The starting design is a nanobody modelled against the biotin carboxyl carrier protein of bacterial acetyl-CoA carboxylase. Its CDR3 runs alongside a target strand, pairing backbone to backbone, while CDR1 reaches the far end of that strand and CDR2 rests on a neighbouring patch.

Target sequence: MGTFYRASAPGEKPLVEVGQKVKPADVVCVIESMKIFTELRSDQGGTVIKILADDEEAVMKNQELIEIDID

Starting design: QVQLQESGGGLVQAGGSLRLSCAASGRGFHFIGMGWFRQAPGKEREFVAAINGRTGSTKYVDSVKGRFTISRDNSKNTVYLEMNSLKPEDTAVYYCGAANAYDDDEEESLDVDYWGQGTQVTVSS

Folding the sequences together gives this model.
């Protein structure tokens, strides 16, 4: 269980938006669990088609967060 | 490819000040953790300071507390180290490090994923 963040810091623009192209290793969100902050990066290039959680939402382990249409 | 570019090193007299900068560039340059390490001749690289890019939380090795200040400009993906009241013991190559994870509760540590090439700081007596 952790907290889902859309941006790298409070008040900053979201790291990705629906329709945005991403490349491998692009940061797509931040997860906080037990004071550990981790950037999640895309494995593959593609286009973001859905964002499945809200900023600052509590999320479960293995919950899908961002759906990417792979190139 | 991610590149970290340190700058601001040089020669300074004891009691003086320097400001180091480290700019991250390239694809995937957003890092939650950034920090500074240093390596003096004949010694192992040691942790100096780190900052959480999301919370602004900072960590320092005890020997620099009160003298060094780490800060970060997220809009430029740049971390700074303001070094005041410099001592000959601070002479070292200073390395910028960037990390994909940052543990706010872990002391005097950063699990660095990418290193800069280093900048020399020399403090003369």
């Amino acid at each position: 269980m952790g907290t889902f963040y859309r941006a790298s810091a409070p008040g900053e623009k979201p790291l990705v938006e629906v329709g945005q192209k991403v490349k491998p290793a692009d940061v797509v969100c931040v997860i906080e669990s037990m004071k550990i902050f981790t950037e999640l990066r895309s494995d593959q290039g593609g286009t973001v088609i859905k964002i499945l959680a809200d900023d600052e939402e509590a999320v479960m382990k293995n919950q899908e967060l961002i759906e990417i249409d792979i190139d | 490819q991610v590149q970290l570019q340190e700058s601001g090193g040089g020669l300074v007299q004891a009691g003086g000040s320097l400001r180091l900068s480290c700019a991250a560039s390239g694809r995937g340059f957003h890092f939650i953790g950034m920090g500074w390490f240093r390596q003096a001749p004949g010694k192992e690289r040691e942790f100096v300071a780190a900052i959480n890019g999301r919370t602004g939380s900072t960590k320092y090795v005890d020997s620099v507390k009160g003298r060094f200040t780490i800060s970060r400009d997220n809009s430029k993906n740049t971390v700074y180290l303001e070094m005041n009241s410099l001592k000959p013991e601070d002479t070292a190559v200073y390395y910028c490090g960037a990390a994909n994870a940052y543990d706010d509760d872990e002391e005097e540590s950063l699990d660095v994923d990418y290193w800069g090439q280093g900048t020399q700081v020399t403090v003369s007596s």

Numbering is sequential along each chain, with no antibody scheme applied. All structures and changes in binding are computed, and none is confirmed by measurement.

Binder Asn100, Tyr102 and Asp104 make backbone hydrogen bonds with target Glu39, Phe37 and Lys35, respectively. Binder Ile32 and Arg54 both touch target Phe37, and binder Arg27 forms a salt bridge with target Asp26. Each step mutates the working design, the best so far.

## Step 1: G28L/G53N/Y102G

The binder with G28L/G53N/Y102G is predicted to be a far weaker hit than the starting design. It has no reliable placement, so its contacts cannot be read. Binder Gly28 and Tyr102 normally hydrogen-bond through their backbones to target Arg41 and Phe37, while Gly53 grazes target Ser8 and Ala9. Adding or removing glycine changes backbone freedom, which may disturb these loops.

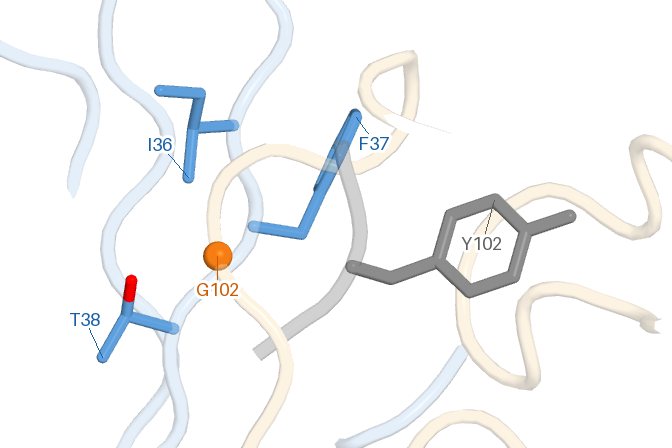
Y102G, laid onto the earlier pose near target Ile36, Phe37 and Thr38, with the old side chain gray, the new one orange and target residues blue. Throughout, dashed lines are the polar contacts of just the one model drawn; the text follows the consensus of the predictions, so the two can differ.

## Step 2: R27Q/R54F

The predicted effect of R27Q/R54F on binding is an improvement. In CDR1, Gln27 gives up the salt bridge to target Asp26 and hydrogen-bonds to the backbone of target Pro24. In CDR2, Phe54 loses arginine's hydrogen bond to target Ala7, keeps its contacts with target Tyr5, Ser8, Ala9, Pro10 and Phe37, and adds Val30. An aromatic ring plausibly suits this largely nonpolar patch better than a charge. Both mutations enter the working design.

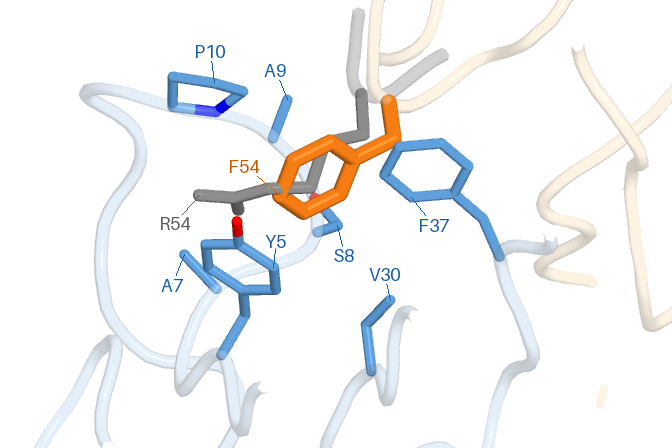
R54F among target Tyr5, Pro10, Val30 and Phe37.

## Step 3: N100D/Y102R

With N100D/Y102R in place, the binder is predicted to fall far short of the working design, and no dependable pose emerges. Binder Asn100 normally hydrogen-bonds to target Arg41 and pairs with target Glu39, whose charge might repel an aspartate. Tyr102 changes too, so the cause is unresolved.

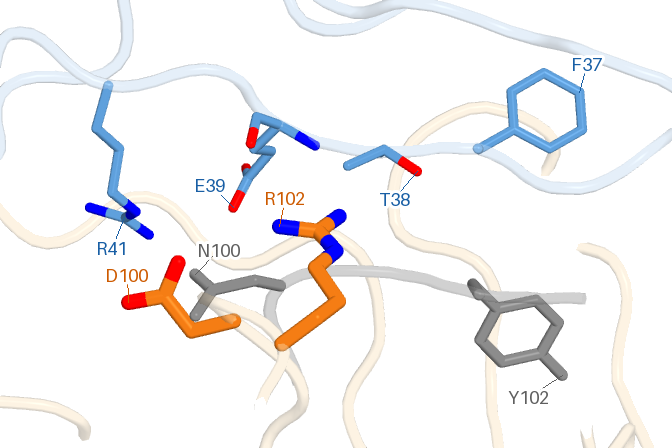
N100D/Y102R, laid onto the earlier pose beside target Phe37, Glu39 and Arg41.

## Step 4: F31Q/N52K/Y102F/D105S

F31Q/N52K/Y102F/D105S gives a much weaker predicted hit, again without a trustworthy pose. In the working design, binder Phe31 and Asn52 only brush the target, Tyr102 pairs with target Phe37, and Asp105 leans on target Lys35. These contacts do not single out a culprit.

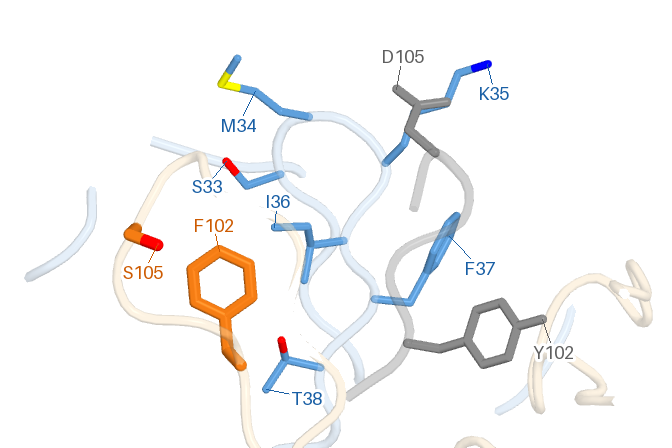
Y102F/D105S, laid onto the earlier pose near target Lys35, Ile36 and Phe37.

## Step 5: Q27R/D104E

Judged against the working design, the computed effect of Q27R/D104E is about neutral. Binder Arg27 loses the hydrogen bond to target Pro24 and brings its positive charge close to target Lys23. Binder Glu104, like aspartate, pairs with target Lys35 and touches Phe37. The mutations may be harmless or may offset each other, and neither is kept.

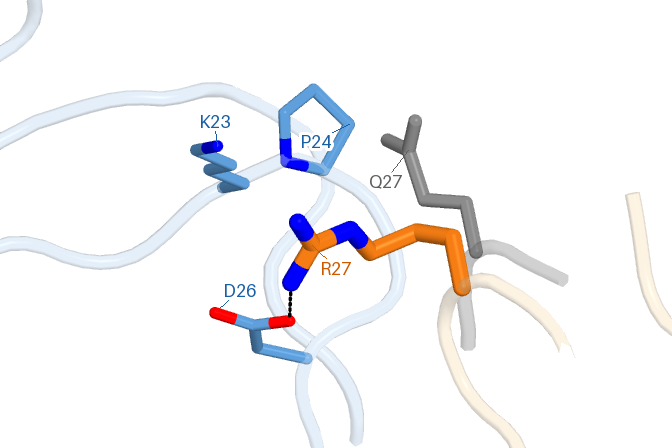
Q27R near target Lys23, Pro24 and Asp26.

## Step 6: Q27R/I32A

With Q27R/I32A, the binder is expected to underperform the working design badly. It cannot be placed with confidence. Since Arg27 was tolerated in step 5, suspicion falls on Ala32. Binder Ile32 lies against target Val30, Phe37 and Glu39, and a lone methyl group probably leaves that space underfilled.

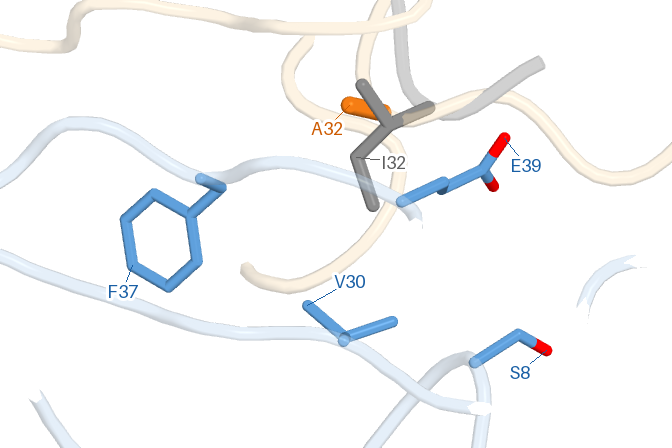
I32A near target Val30, Phe37 and Glu39.

## Step 7: F31Y/I32V/D104E

The binder with F31Y/I32V/D104E is a stronger predicted hit than the working design. Binder Tyr31 settles against target Arg41, which phenylalanine only skimmed, and aromatic rings often make good partners for arginine. Val32 loses target Val30 but retains Phe37 and Glu39, while Glu104 preserves aspartate's contacts. Binder Asn100 also gains contact with target Glu39, including another hydrogen bond to its backbone. The credit cannot be divided, and all three mutations carry forward.

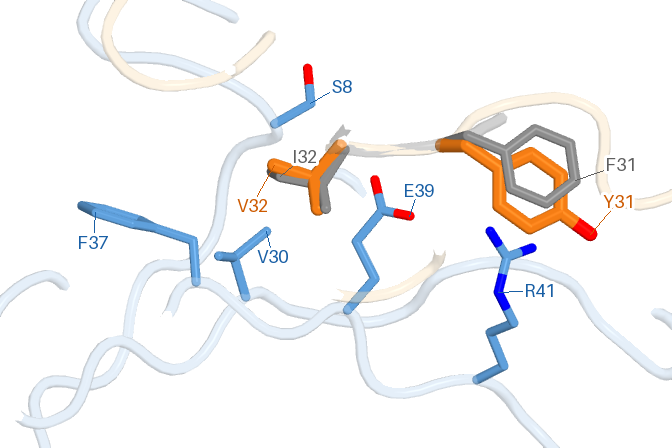
F31Y/I32V near target Val30, Phe37, Glu39 and Arg41.

## Step 8: G28F/V32T/G53A/Y102K

The modelled effect of G28F/V32T/G53A/Y102K is a large reduction in binding, with no credible pose. Two binder glycines near the target acquire side chains, Thr32 introduces a hydroxyl where valine touched target Phe37, and the strand-pairing position 102 loses its ring. Any of these could contribute.

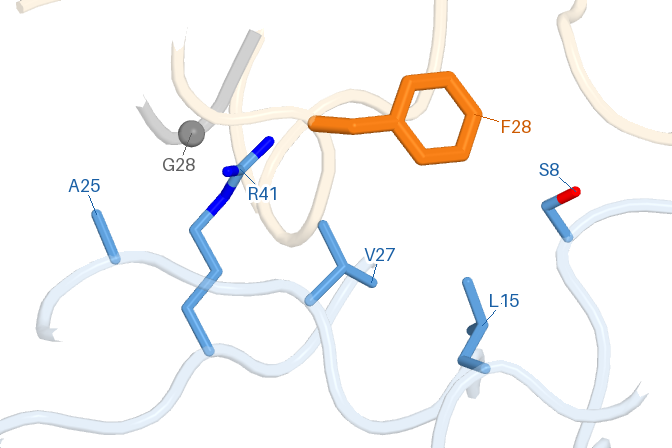
G28F, laid onto the earlier pose near target Ala25, Val27 and Arg41.

## Step 9: G53E/T55V/A101S

With G53E/T55V/A101S in place, the binder is predicted to underperform the working design. Binder Glu53 remains marginal beside target Ser8 and Ala9, and Val55 touches target Phe37 as threonine did. Ser101 only grazes target Thr38, against which alanine rested. Binder Asn100 loses its recent gains at target Glu39, which may outweigh the new contacts made by binder Gln27, Tyr31 and Glu104.

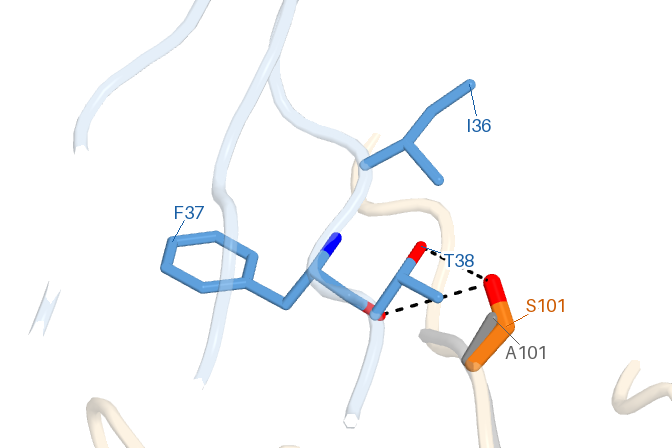
A101S beside target Ile36, Phe37 and Thr38.

## Step 10: F29S/V32I/A101S/D105Q

F29S/V32I/A101S/D105Q yields a stronger predicted hit. Binder Ile32 recovers target Val30, and Ser101 now hydrogen-bonds to target Thr38. The same serine lacked this bond in step 9, so its role seems to depend on its surroundings. Binder Gln105 stays against target Lys35 without aspartate's salt bridge, and position 29 has no steady contact before or after. The nonpolar fit and the new bond may together explain the gain. All four mutations join the working design.

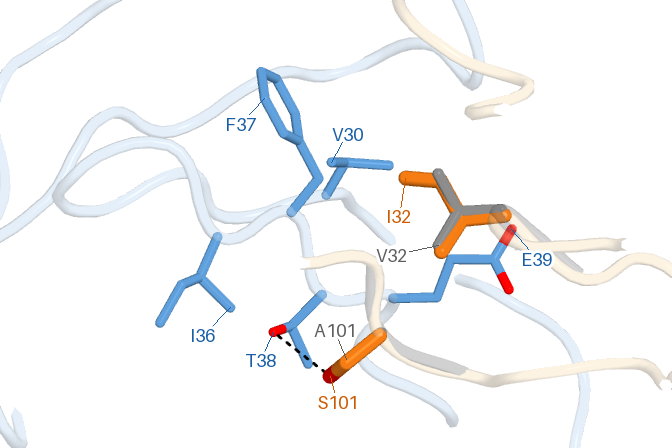
V32I/A101S near target Val30, Phe37, Thr38 and Glu39.

## Step 11: T55K/Y102F/E104I

T55K/Y102F/E104I has a strongly negative effect on computed binding. Binder Lys55 and Ile104 still touch target Phe37, and the backbone pairing at 102 and 104 survives. The losses lie next door: binder Asn100 gives up part of its hold on target Glu39, and Ser101 its bond to target Thr38. A subtle shift in CDR3 may be responsible.

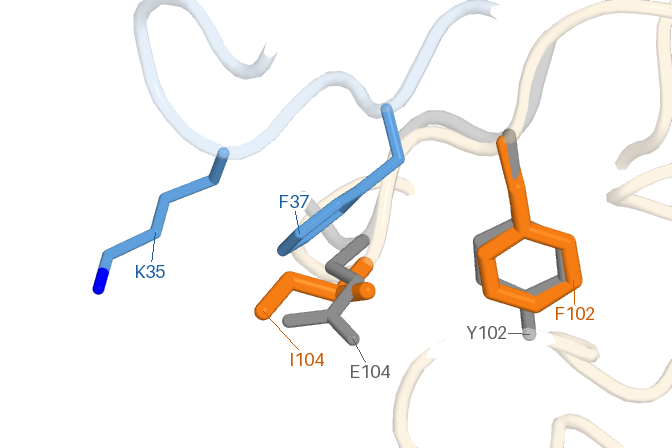
Y102F/E104I beside target Lys35 and Phe37.

## Step 12: F54Y/N100E/S101T/D103E

Carrying F54Y/N100E/S101T/D103E, the binder is expected to trail the working design by a wide margin. Binder Tyr54 trades target Val30 for Ala7, Thr101 lacks the bond to target Thr38, and Glu103 still touches target Ile36. Binder Glu100 forms a salt bridge with target Arg41 but loses asparagine's extra contacts with Glu39, while binder Tyr31 leaves that arginine. A new salt bridge does not guarantee a better interface.

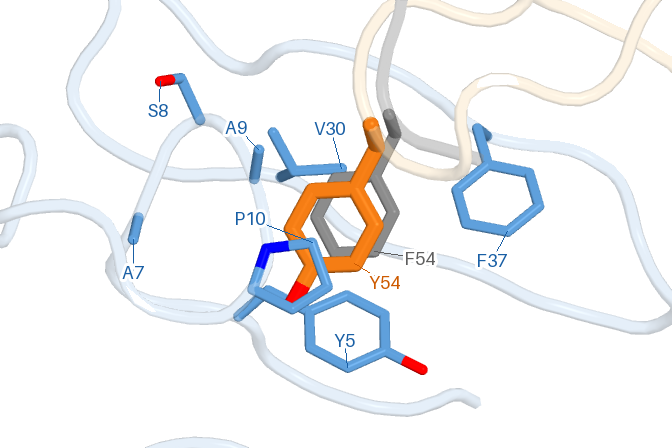
F54Y among target Tyr5, Ala7, Val30 and Phe37.

## Step 13: G28Y/N100Y

The binder with G28Y/N100Y is a far weaker hit in the predictions. Binder Tyr28 touches target Ala25 but forfeits glycine's backbone bond to Arg41. Tyr100 keeps the strand pairing while losing asparagine's other hydrogen bonds to target Glu39 and Arg41. Binder Gln27, His30 and Tyr31 also lose contacts, suggesting that the added bulk displaces CDR1.

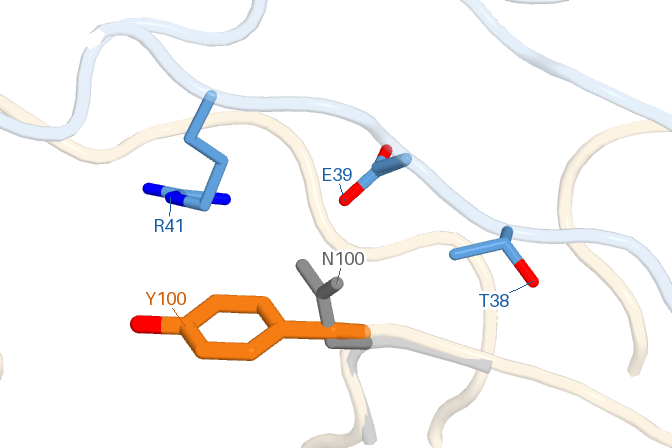
N100Y beside target Thr38, Glu39 and Arg41.

## Step 14: Q27R/E104D

The predicted effect of Q27R/E104D, which restores two starting residues, is a reduction in binding. Binder Arg27 regains the salt bridge with target Asp26, but loses the bond to Pro24 and sits near the like-charged Lys23. Binder Asp104 keeps glutamate's contacts. Together with step 5, this fits a modest preference for Gln27, Glu104 or both.

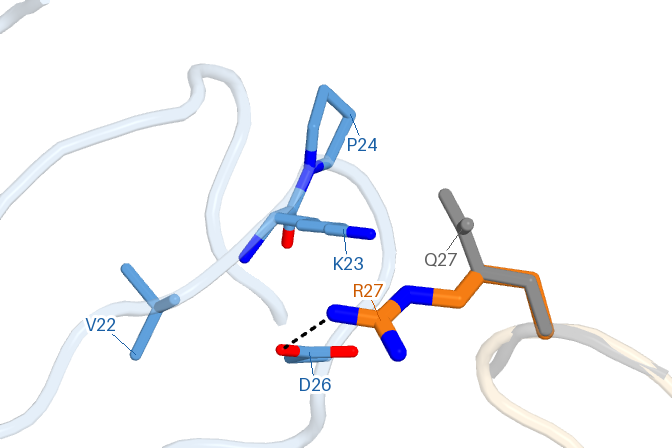
Q27R near target Lys23, Pro24 and Asp26.

## Step 15: F54R/D103R/E104R

With F54R/D103R/E104R, the binder is modelled as far inferior to the working design, and its placement is uncertain. Binder position 54 returns a charge to the nonpolar patch. In CDR3, two acids beside target Ile36 and Lys35 become arginines, which the lysine could repel.

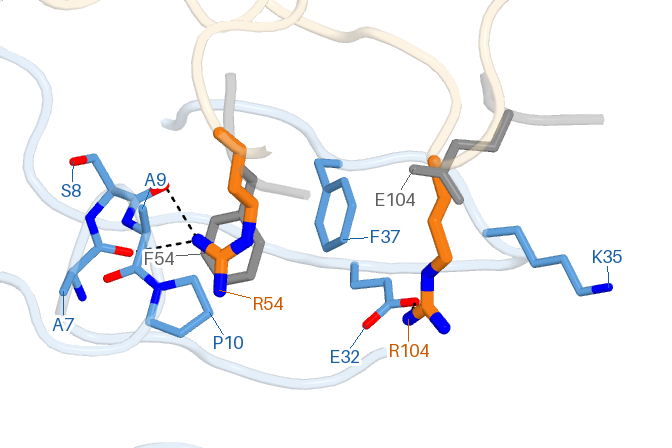
F54R/E104R, laid onto the earlier pose near target Pro10, Glu32, Lys35 and Phe37.

## Step 16: H30Y/F54W/N100S/Y102H

H30Y/F54W/N100S/Y102H makes a much weaker predicted hit. Binder Tyr30 exchanges histidine's hydrogen bond to target Glu39 for one to the Ser8 backbone, Trp54 adds target Ala7, and His102 keeps its pairing. Binder Ser100 retains only its backbone pairing with target Glu39. Broader aromatic contact apparently fails to compensate for what is lost.

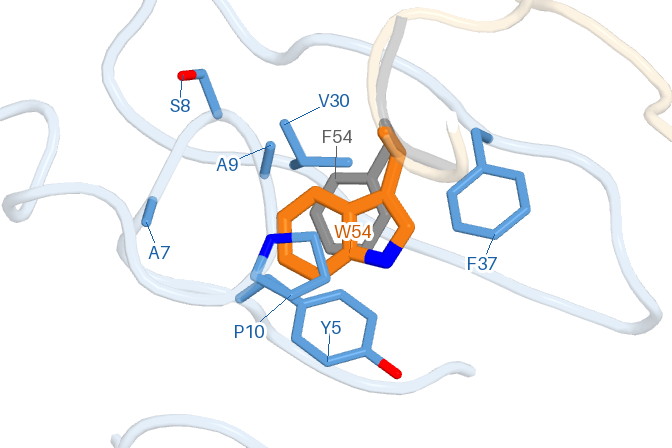
F54W among target Tyr5, Ala7, Pro10, Val30 and Phe37.

## Step 17: N100R/E104D

The expected effect of N100R/E104D is a steep drop in binding. Binder Arg100 puts a positive charge beside target Arg41 and loses asparagine's additional hydrogen bonds. Asp104 slips away from target Phe37, and binder Tyr31 and Ser101 lose target Arg41 and Thr38, respectively. E104D accompanied a smaller loss in step 14, so Arg100 is the likelier main cause.

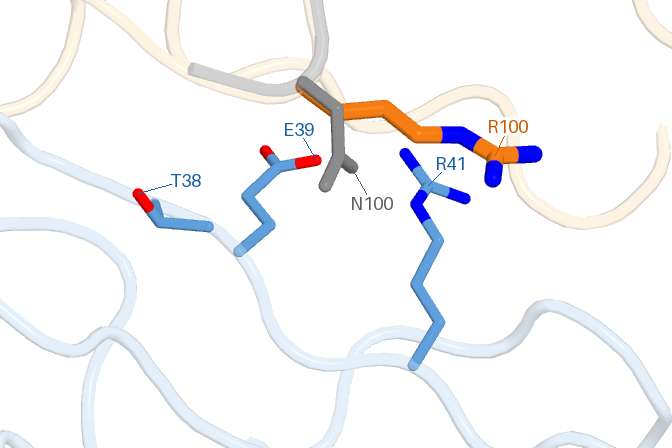
N100R beside target Thr38, Glu39 and Arg41.

## Step 18: H30G/I32Y

With H30G/I32Y in place, the binder is predicted to lag well behind the working design. Binder Gly30 cannot make histidine's hydrogen bond to target Glu39. Tyr32 abandons target Val30 and Phe37 for Leu15, and binder Phe54 loses target Ala9 and Pro10. The ring seems too large for the space isoleucine fills.

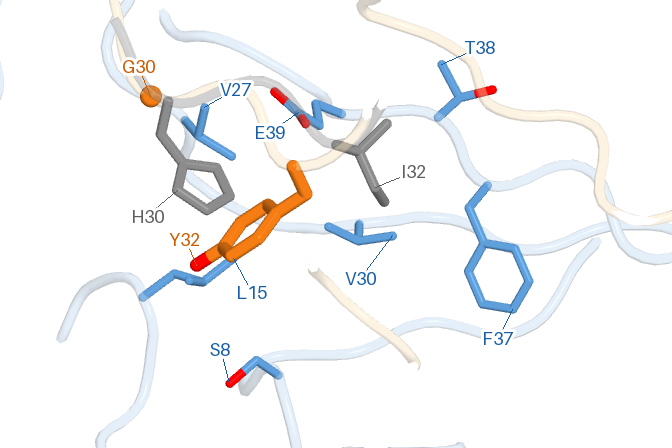
H30G/I32Y near target Leu15, Val30, Phe37 and Glu39.

## Step 19: N52G/S101T

The binder with N52G/S101T is a weaker predicted hit than the working design. Binder Gly52 loses asparagine's faint contact with target Phe37, Thr101 keeps the bond to target Thr38, and binder Ile32 loses target Val30. That loosening may matter, though the contacts do not show which mutation causes it.

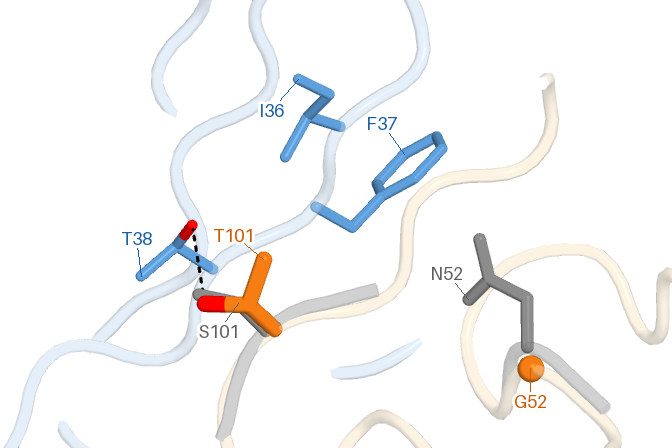
N52G/S101T near target Ile36, Phe37 and Thr38.

## The resulting design

The best design overall comes from step 10 and differs from the start by R27Q/F29S/F31Y/R54F/A101S/D104E/D105Q. It is predicted to bind far better than the starting design, with a confidently modelled interface.

Final sequence: QVQLQESGGGLVQAGGSLRLSCAASGQGSHYIGMGWFRQAPGKEREFVAAINGFTGSTKYVDSVKGRFTISRDNSKNTVYLEMNSLKPEDTAVYYCGAANSYDEQEEESLDVDYWGQGTQVTVSS

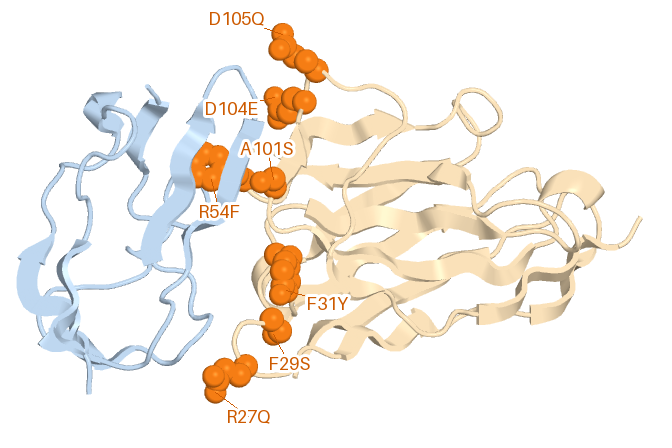
The final complex, with the target pale blue, the binder pale orange and side chains that differ from the start as orange spheres.

The predictions favor a CDR3 that pairs with the target backbone at Lys35, Phe37 and Glu39. Binder position 100 appears to need asparagine, a compact neutral side chain that supports hydrogen bonding to both target Glu39 and Arg41. Every variant replacing Asn100 or Tyr102 fares far worse, although always alongside other mutations, and backbone pairing alone does not explain the preference for tyrosine. Binder Ser101 can bond to target Thr38, while Glu104 and Gln105 suit the Lys35 end.

Around target Val30 and Phe37, the models favor a branched nonpolar residue at binder position 32, isoleucine or valine, and phenylalanine at 54. In CDR1 they favor neutral Gln27 near target Lys23, Gly28 and Tyr31 at target Arg41, and His30 at target Glu39. They argue against bulk at binder position 28, a tiny or oversized residue at 32, positive charge beside target Arg41 or Lys35, and salt bridges gained at the expense of neighbouring contacts.